# Fitting a minibinder to a bacterial four-helix bundle copper-binding protein

The surface covered by the binder was mostly helical and had two parts. One was an acidic stretch with a methionine in its midst. The other was a helical segment presenting glutamine, histidine, alanine, glycine and a second methionine. Together they formed a patch on the target, a four-helix bundle copper-binding protein from bacteria, which a 90-residue minibinder met with its strands and loops.

Target sequence: MHTVTAMINAHPNTTDGLDVAKLAECIAACFECAATCTSCADACLAEDMVAELRDCIRTDLDCADICATTGMVLSRRTGSDLTTVKAQLEACRVACAECASECEQHAGMHEHCKVCAEACRRCEKACEELLAVIGN

Starting binder sequence: QYKFDAPIYIKIHKGRFKIGLFMNKTASEREKREAKRAALKVVLSFFPEPEIMDPPRSLHFSMPASEVNEEKLRRLVERLRGEGFEVRVQ

Modelled complex:
């Protein structure tokens, strides 16, 4: 969070009209979610009950890819319009919600699924809140 | 082959004894309810105050590992299998 906010404020493009706090939270939540989902998918592969974790692994991998891309796109402020950014944020919100729901099924058995579900819920909320304030 | 299409996994992790029941995504609400009720009845007869998590497609129990020994584990597994569950101990 601290470094993300510092880069937003240091960027040559003005922050006038920009919700810096929501943008920074969303960028940070996206990268944390990408790392957490990557680790969780790998932890799921190491579990004896891996056959029951196939859906969790797949949603972790999809969510990790989408969140990493979203974090990178949101870090860029030189784009011409917000159409692609808003579409990516919607996809990320949905991917995080689906991943959180799947990981929650396993959170009682596997701590890594609990941690991942929490990261996905944070990222889902951050995407939702940024979408609500991001302009045309 | 099993009365419930809902395998039960049992493990000990970081001092916690954990029991997890996992149901197929295609299970009906009745099938989910019946499996959860049967598992809950057995587990509570062995452990009166477990931590319980009850998400839509699973049921989880957690308690200190000190509340279980080999004999109690064997009896628990036999009772769960008697109810019609596939049980896997890790």
């Amino acid at each position: 969070m601290h470094t993300v906010t510092a880069m937003i404020n240091a960027h040559p493009n003005t922050t006038d009209g920009l919700d810096v706090a929501k943008l920074a939270e969303c960028i940070a939540a996206c990268f944390e979610c990408a790392a957490t989902c990557t680790s969780c998918a790998d932890a799921c592969l190491a579990e004896d009950m891996v056959a029951e974790l196939r859906d969790c692994i797949r949603t972790d991998l999809d969510c990790a890819d989408i969140c990493a891309t979203t974090g990178m796109v949101l870090s860029r402020r030189t784009g011409s319009d917000l159409t692609t950014v808003k579409a990516q944020l919607e996809a990320c919100r949905v991917a995080c919600a689906e991943c959180a729901s799947e990981c929650e099924q396993h959170a009682g058995m596997h701590e890594h699924c609990k941690v991942c579900a929490e990261a996905c819920r944070r990222c889902e909320k951050a995407c939702e809140e940024l979408l609500a304030v991001i302009g045309n | 082959q099993y009365k419930f299409d809902a395998p039960i996994y049992i493990k000990i992790h970081k001092g916690r004894f954990k029991i997890g029941l996992f149901m197929n995504k295609t299970a009906s609400e009745r099938e989910k309810r019946e499996a959860k009720r049967a598992a809950l009845k057995v587990v509570l007869s062995f452990f009166p105050e477990p931590e319980i998590m009850d998400p839509p497609r699973s049921l989880h129990f957690s308690m200190p590992a000190s509340e279980v020994n080999e004999e109690k584990l064997r009896r628990l597994v036999e009772r769960l299998r008697g109810e019609g569950f596939e049980v896997r101990v890790q």

All structures and binding outcomes here were predicted from modelled interfaces, and none was measured. Each mutant carried one or more swaps in the binder and was compared with the working design, the best one up to that point.

## K25I

K25I pushed predicted binding downward. The binder's Lys25, in a loop, had rested against target Asp55 and formed a salt bridge with it. Isoleucine cannot pair with a carboxylate, which may explain the loss, but the mutant could not be placed reliably on the target.

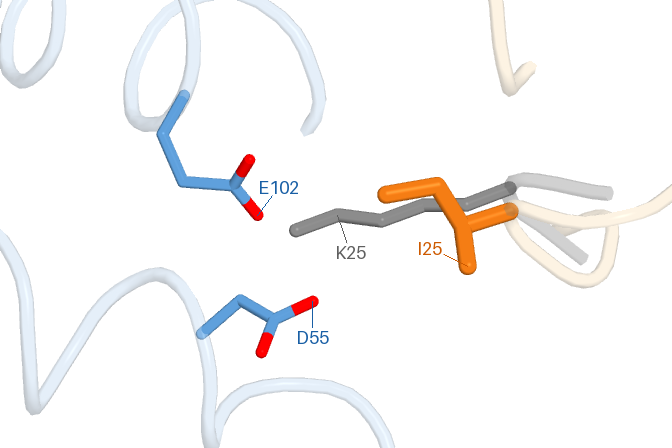
K25I, with the old side chain in gray, the new one in orange, and target Asp55 and Glu102 in blue. Only one of the repeated predictions is pictured each time, with dashes for its possible hydrogen bonds; the text follows the consensus of the predictions, so the two can differ.

## Q90Y

With Q90Y in place, the binder was predicted to hold the target about as well as before. Glutamine and tyrosine, at the binder's C-terminus, both lay against target Asp48. The ring found no additional partner, and the swap was set aside.

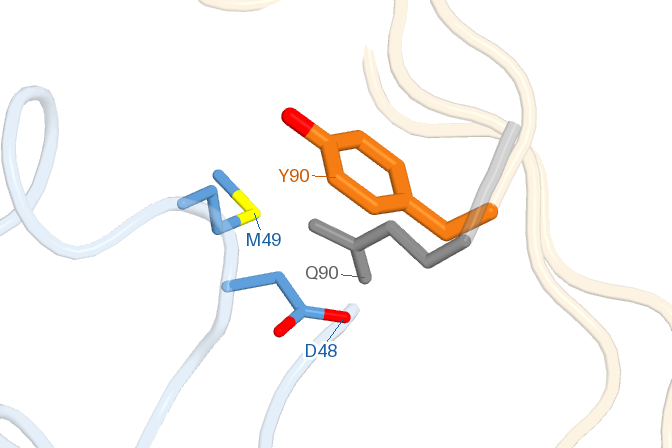
Q90Y beside target Asp48 and Met49.

## H60M

The H60M mutant was a keeper, predicted to bind better. On the binder's fourth strand, His60 had hydrogen-bonded to the backbone of target Gln105 and Met109 while touching His106 and Gly108. Methionine gave up those bonds and packed against all four residues.

Glycine leaves a helix backbone exposed, and a flexible, nonpolar side chain may have fitted that shallow surface better than a rigid ring. Met60 entered the working design.

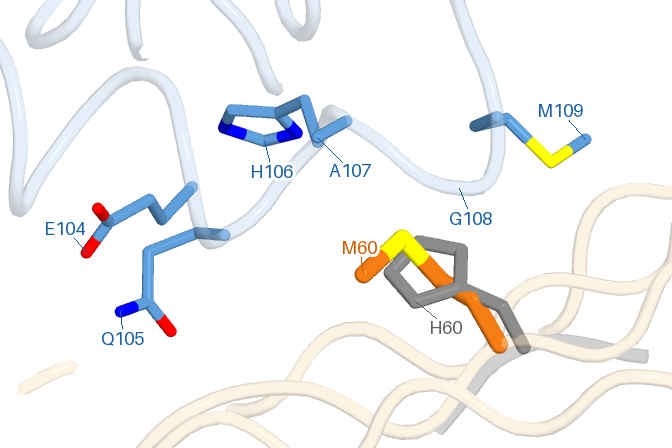
H60M with the target segment from Glu104 to Met109.

## M53F

Modelled in complex with the target, the M53F mutant appeared to be a stronger binder. On the binder's third strand, both side chains covered target Ala107 and Gly108. Since the partners were unchanged, the gain plausibly came from a broad, flat ring lying more snugly over these small residues. The working design now carried Phe53 and Met60.

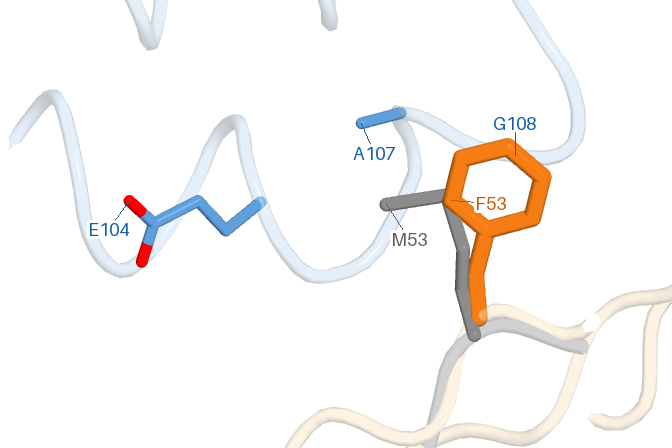
M53F with target Glu104, Ala107 and Gly108.

## F22V

With F22V introduced, predicted affinity fell sharply. Phe22, on the binder's second strand, had spanned both parts of the patch, touching target Met49, His106 and Met109. Valine reached only His106, and binder Phe53 lost target Ala107. A new hydrogen bond from binder Lys18 to the backbone of target Gly108 apparently could not make up for the missing ring.

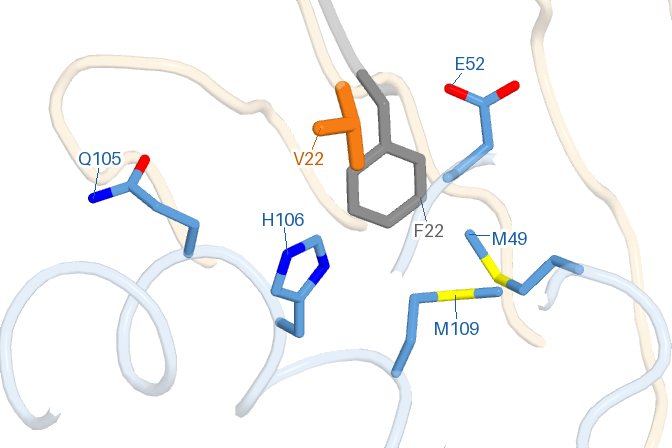
F22V among target Met49, His106 and Met109.

## S58Y

S58Y drove predicted binding far downward. Ser58, on the binder's fourth strand, had hydrogen-bonded to the backbone of target Gln105. So close an approach may leave no room for tyrosine, although the mutant gave no trustworthy bound arrangement in which to check this.

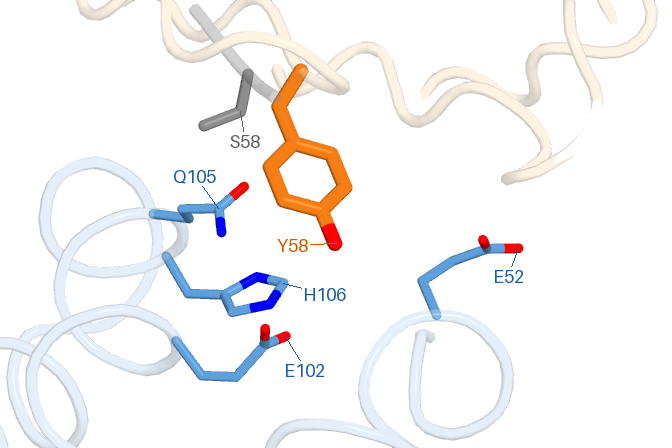
S58Y near target Glu102, Gln105 and His106.

## Y9S and F53L

The mutant combining Y9S and F53L was dropped, with much weaker predicted binding. Tyr9, on the binder's first strand, had touched target Met49 and Glu52 and hydrogen-bonded to the latter. Serine kept only Met49. Leucine at binder position 53 lost target Ala107 and merely grazed Gly108.

Binder Phe22 also parted from target Met49, while binder Lys18 gained a hydrogen bond to the backbone of target Gly108. Both swaps removed an aromatic ring, and their shares of the loss could not be separated.

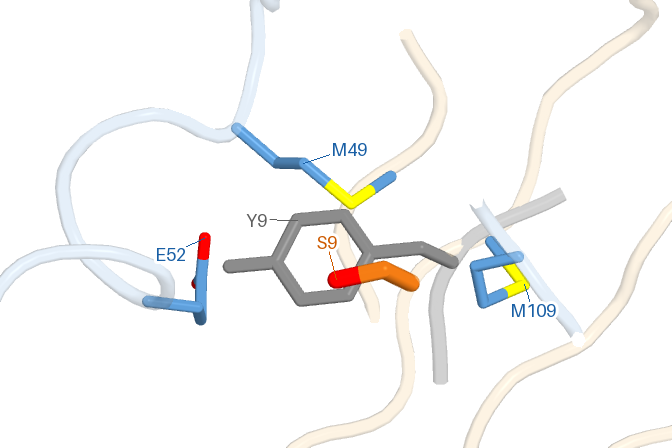
Y9S with target Met49, Glu52 and Met109.

## F22Y

With F22Y in place, the binder was expected to bind less well. Tyrosine retained target Met49, His106 and Met109, reached Glu52 and hydrogen-bonded to His106. Elsewhere, binder Pro55 lost a contact with target Glu104 that the working design had acquired. The richer local contacts did not explain the decline, though removing water from the hydroxyl may have cost more than its new bond returned.

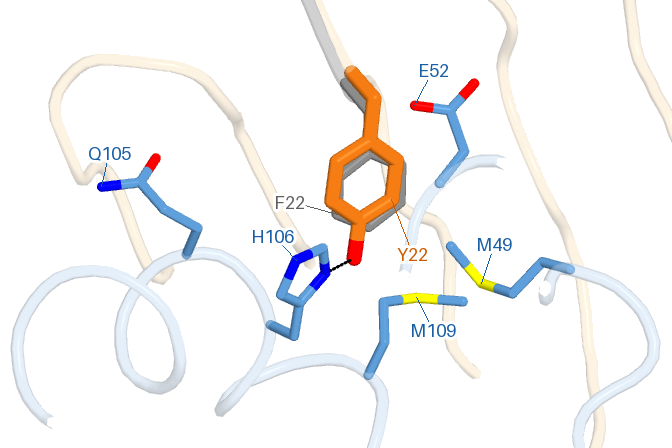
F22Y among target Met49, Glu52, His106 and Met109.

## K18F

The K18F mutant brought neither gain nor loss in predicted binding. Lys18, on the binder's second strand, had leaned on target Met109. Phenylalanine touched Gly108 as well, but binder Phe53 lost target Ala107. These changes may have offset each other, and lysine stayed.

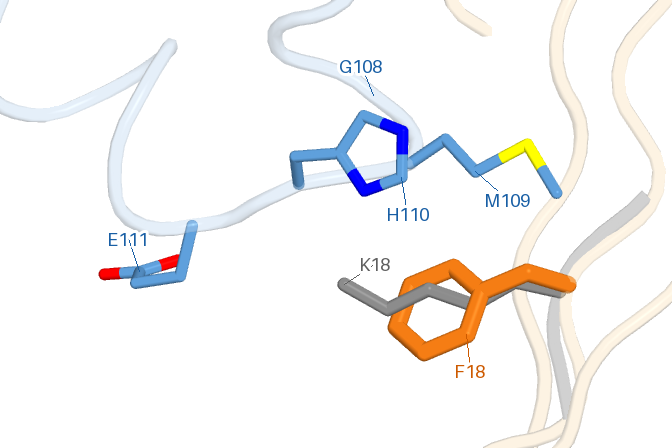
K18F beside target Gly108, Met109, His110 and Glu111.

## M60F

In the modelled complex, the M60F mutant looked a far weaker binder. Phenylalanine kept methionine's contacts with target Gly108 and Met109 but lost Gln105 and His106. Binder Phe53 and Pro55 also lost target Ala107 and Glu104, respectively. The stiff ring probably disturbed the seating of its neighbours.

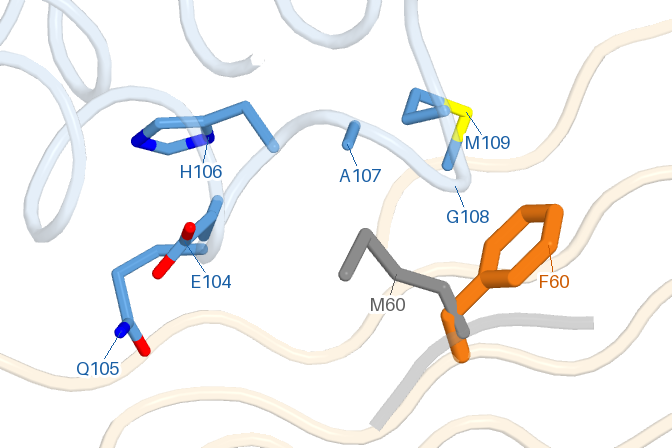
M60F with the target segment from Glu104 to Met109.

## F53T and M60L

With F53T and M60L introduced together, computed affinity fell steeply. Binder Thr53 made no lasting contact where phenylalanine had covered target Ala107 and Gly108. Binder Leu60 held target His106 and Gly108 but lost Gln105 and Met109. Both shorter, branched side chains covered less of the helix, so either or both could have been responsible.

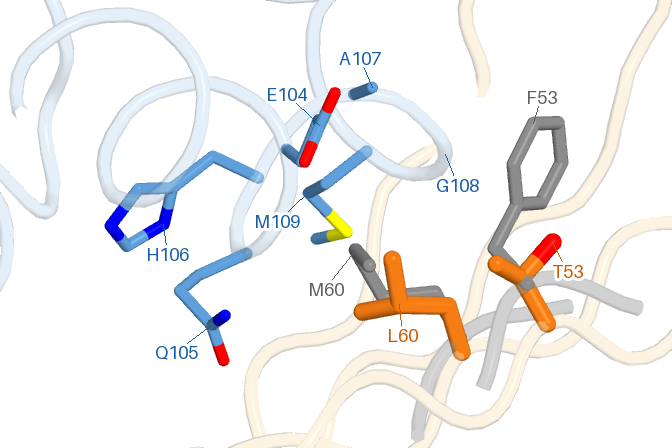
F53T and M60L with target residues Glu104 to Met109.

## Q90K

Q90K left predicted binding essentially where it was. In the working design, Gln90 by now hydrogen-bonded to target Asp48 as well as touching it. Lysine kept the contact and replaced the bond with a salt bridge. Exchanging one polar interaction for another at a chain end was perhaps worth little, and the swap was not retained.

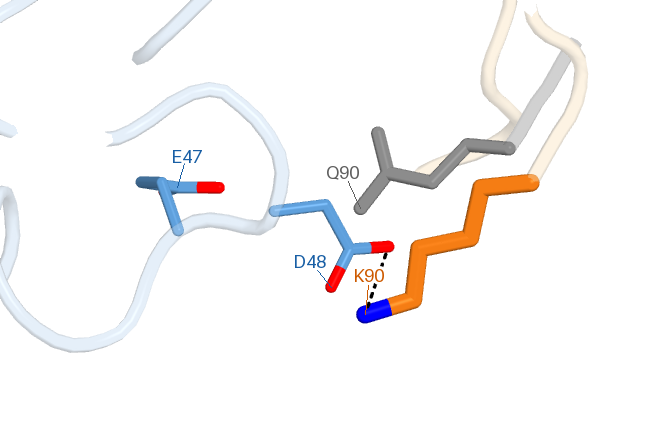
Q90K beside target Glu47 and Asp48.

## P56A and Q90L

With P56A and Q90L in place, the binder was predicted to bind better. At binder loop position 56, alanine only brushed target Gln105, as proline had. Binder Leu90 left target Asp48 and settled against Met49, a natural partner for a nonpolar side chain.

That was the clearer change in contacts, but replacing proline can also relax a loop, and neither swap was tested alone. Both joined Phe53 and Met60 in the working design.

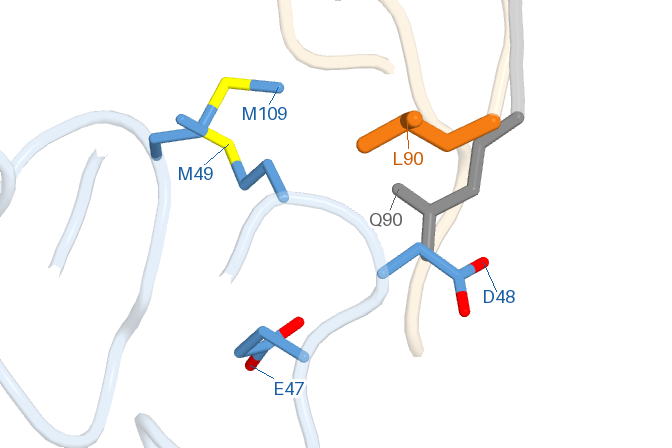
Q90L with target Glu47, Asp48, Met49 and Met109.

## M60F alongside Ala56 and Leu90

Made in the updated working design, the M60F mutant was again dropped, with far poorer predicted binding. This time phenylalanine retained all of methionine's target partners. However, binder Phe53 lost both target Ala107 and Gly108, and binder Lys11 lost its salt bridge to target Glu47, although binder Lys25 gained one to target Glu102. The ring seemed to fit at the expense of other parts of the interface.

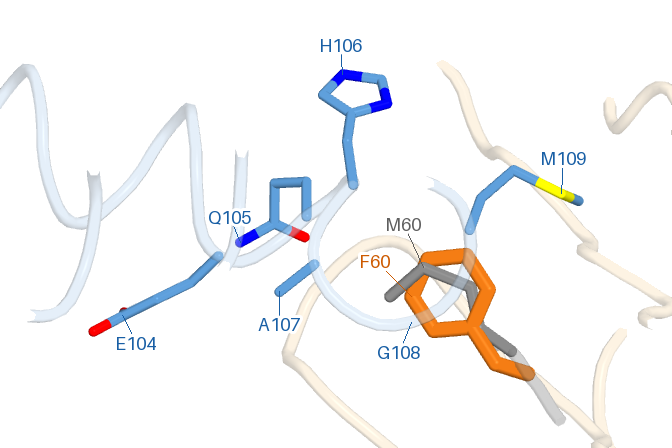
M60F against target residues Glu104 to Met109.

## F53M and M60N

Modelled on the target, the mutant with F53M and M60N seemed a weaker binder. Binder Met53 still covered target Ala107 and Gly108, but the short, polar Asn60 reached only Gly108. Binder Lys11 lost its salt bridge to target Glu47, while binder Lys18 gained a hydrogen bond to the backbone of target Gly108. Methionine had earlier been the less favored residue at position 53, so both swaps may have contributed.

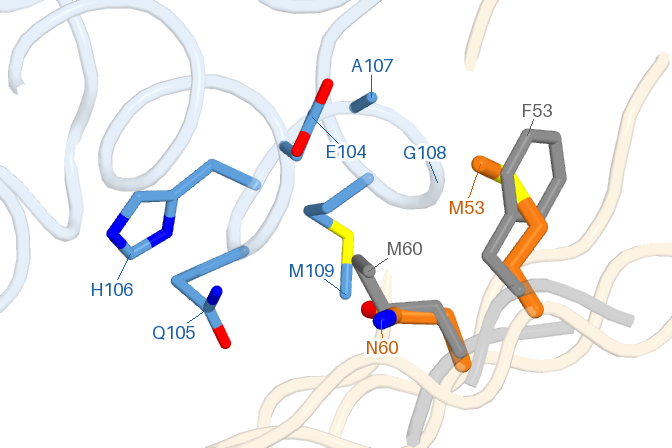
F53M and M60N with the target segment from Glu104 to Met109.

## P55L

With P55L introduced, predicted affinity fell. In this binder loop, leucine touched target Glu104 and Gln105 just as proline had. The losses lay elsewhere: the salt bridge from binder Lys11 to target Glu47, and the contact of binder Phe53 with target Ala107. Proline's constrained backbone may have helped to position the surrounding interface.

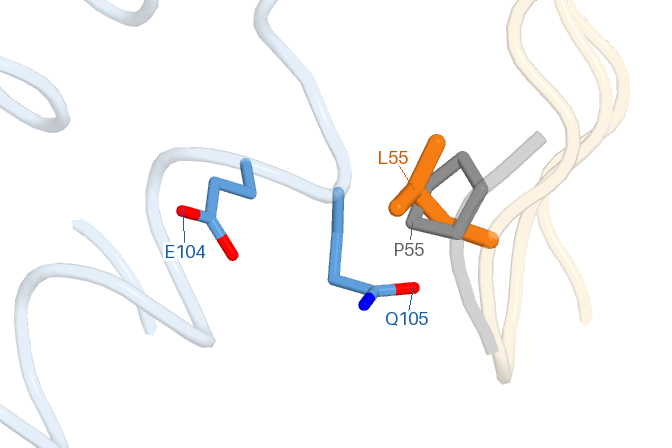
P55L beside target Glu104 and Gln105.

## I19D and A56L

Together, I19D and A56L sent predicted binding sharply downward. The binder's Ile19, on the second strand, and Ala56 had only skimmed target Met109 and Gln105, respectively, and the mutant could not be positioned with confidence. Such light contacts did not explain the result. Aspartate might have destabilized the strand, or leucine might have crowded the loop.

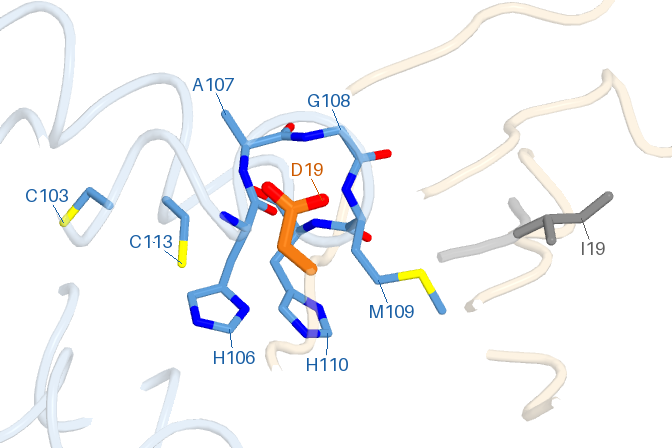
I19D laid onto the working design's pose, with target residues including His106, Met109 and His110.

## F22N

With F22N in place, the binder was predicted to bind much more weakly. Asparagine made only glancing contact with target Met49, Gln105 and His106 and lost Met109, while binder Phe53 lost target Ala107.

Binder Lys18 gained a hydrogen bond to the backbone of target Met109, and binder Ser58 and Leu90 picked up packing against target Gln105 and Asp48, respectively. As with valine, gains elsewhere apparently could not replace the bridging ring.

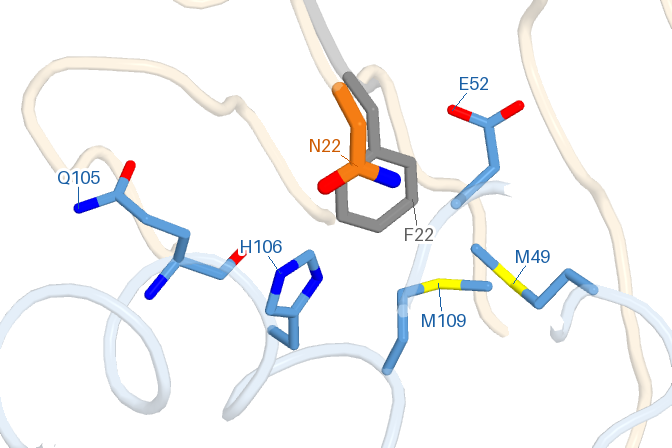
F22N among target Met49, Gln105, His106 and Met109.

## The resulting design and what the target favored

The best design carried M53F, P56A, H60M and Q90L. It was predicted to bind far better than the starting binder, and its interface was modelled with confidence.

Final binder sequence: QYKFDAPIYIKIHKGRFKIGLFMNKTASEREKREAKRAALKVVLSFFPEPEIFDPARSLMFSMPASEVNEEKLRRLVERLRGEGFEVRVL

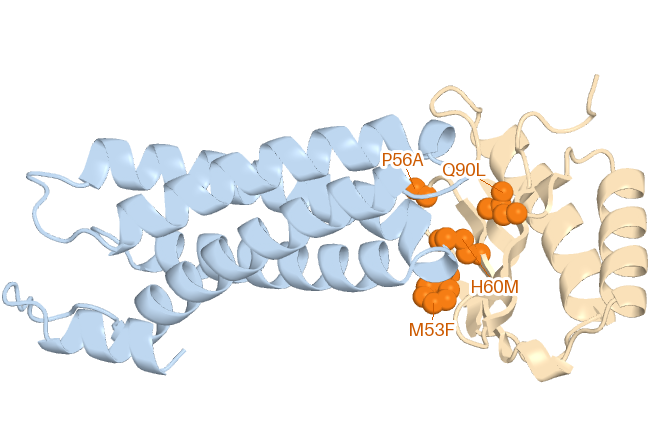
The whole final complex, with the target in pale blue, the binder in pale orange and the side chains that differ from the start as orange spheres.

The predictions favored a closely fitted nonpolar centre. Binder position 22 did best with phenylalanine, bridging target Met49, His106 and Met109. Binder position 53 favored a flat ring over target Ala107 and Gly108, and position 60 a pliable methionine along target Gln105, His106, Gly108 and Met109. In the binder's loops, proline was preferred at 55, and Ala56 and Leu90 were favored as a pair.

Polar contacts surrounded this centre. The predictions supported keeping binder Lys25 opposite target Asp55, and the small binder Ser58 against the backbone of target Gln105. The best design also paired binder Tyr9, Lys11 and Arg57 with target Glu52, Glu47 and Glu102, respectively, although none of those three was changed alone.

The modelled outcomes argued against a smaller or more polar residue at binder position 22, a ring at 60 and a bulky residue at 58. They also disfavored the paired swaps that shortened the side chains at 53 and 60. Extra hydrogen bonds or salt bridges did not by themselves signal improvement, and what the predictions favored most was side chains that fitted the target's surface while leaving their neighbours' contacts intact.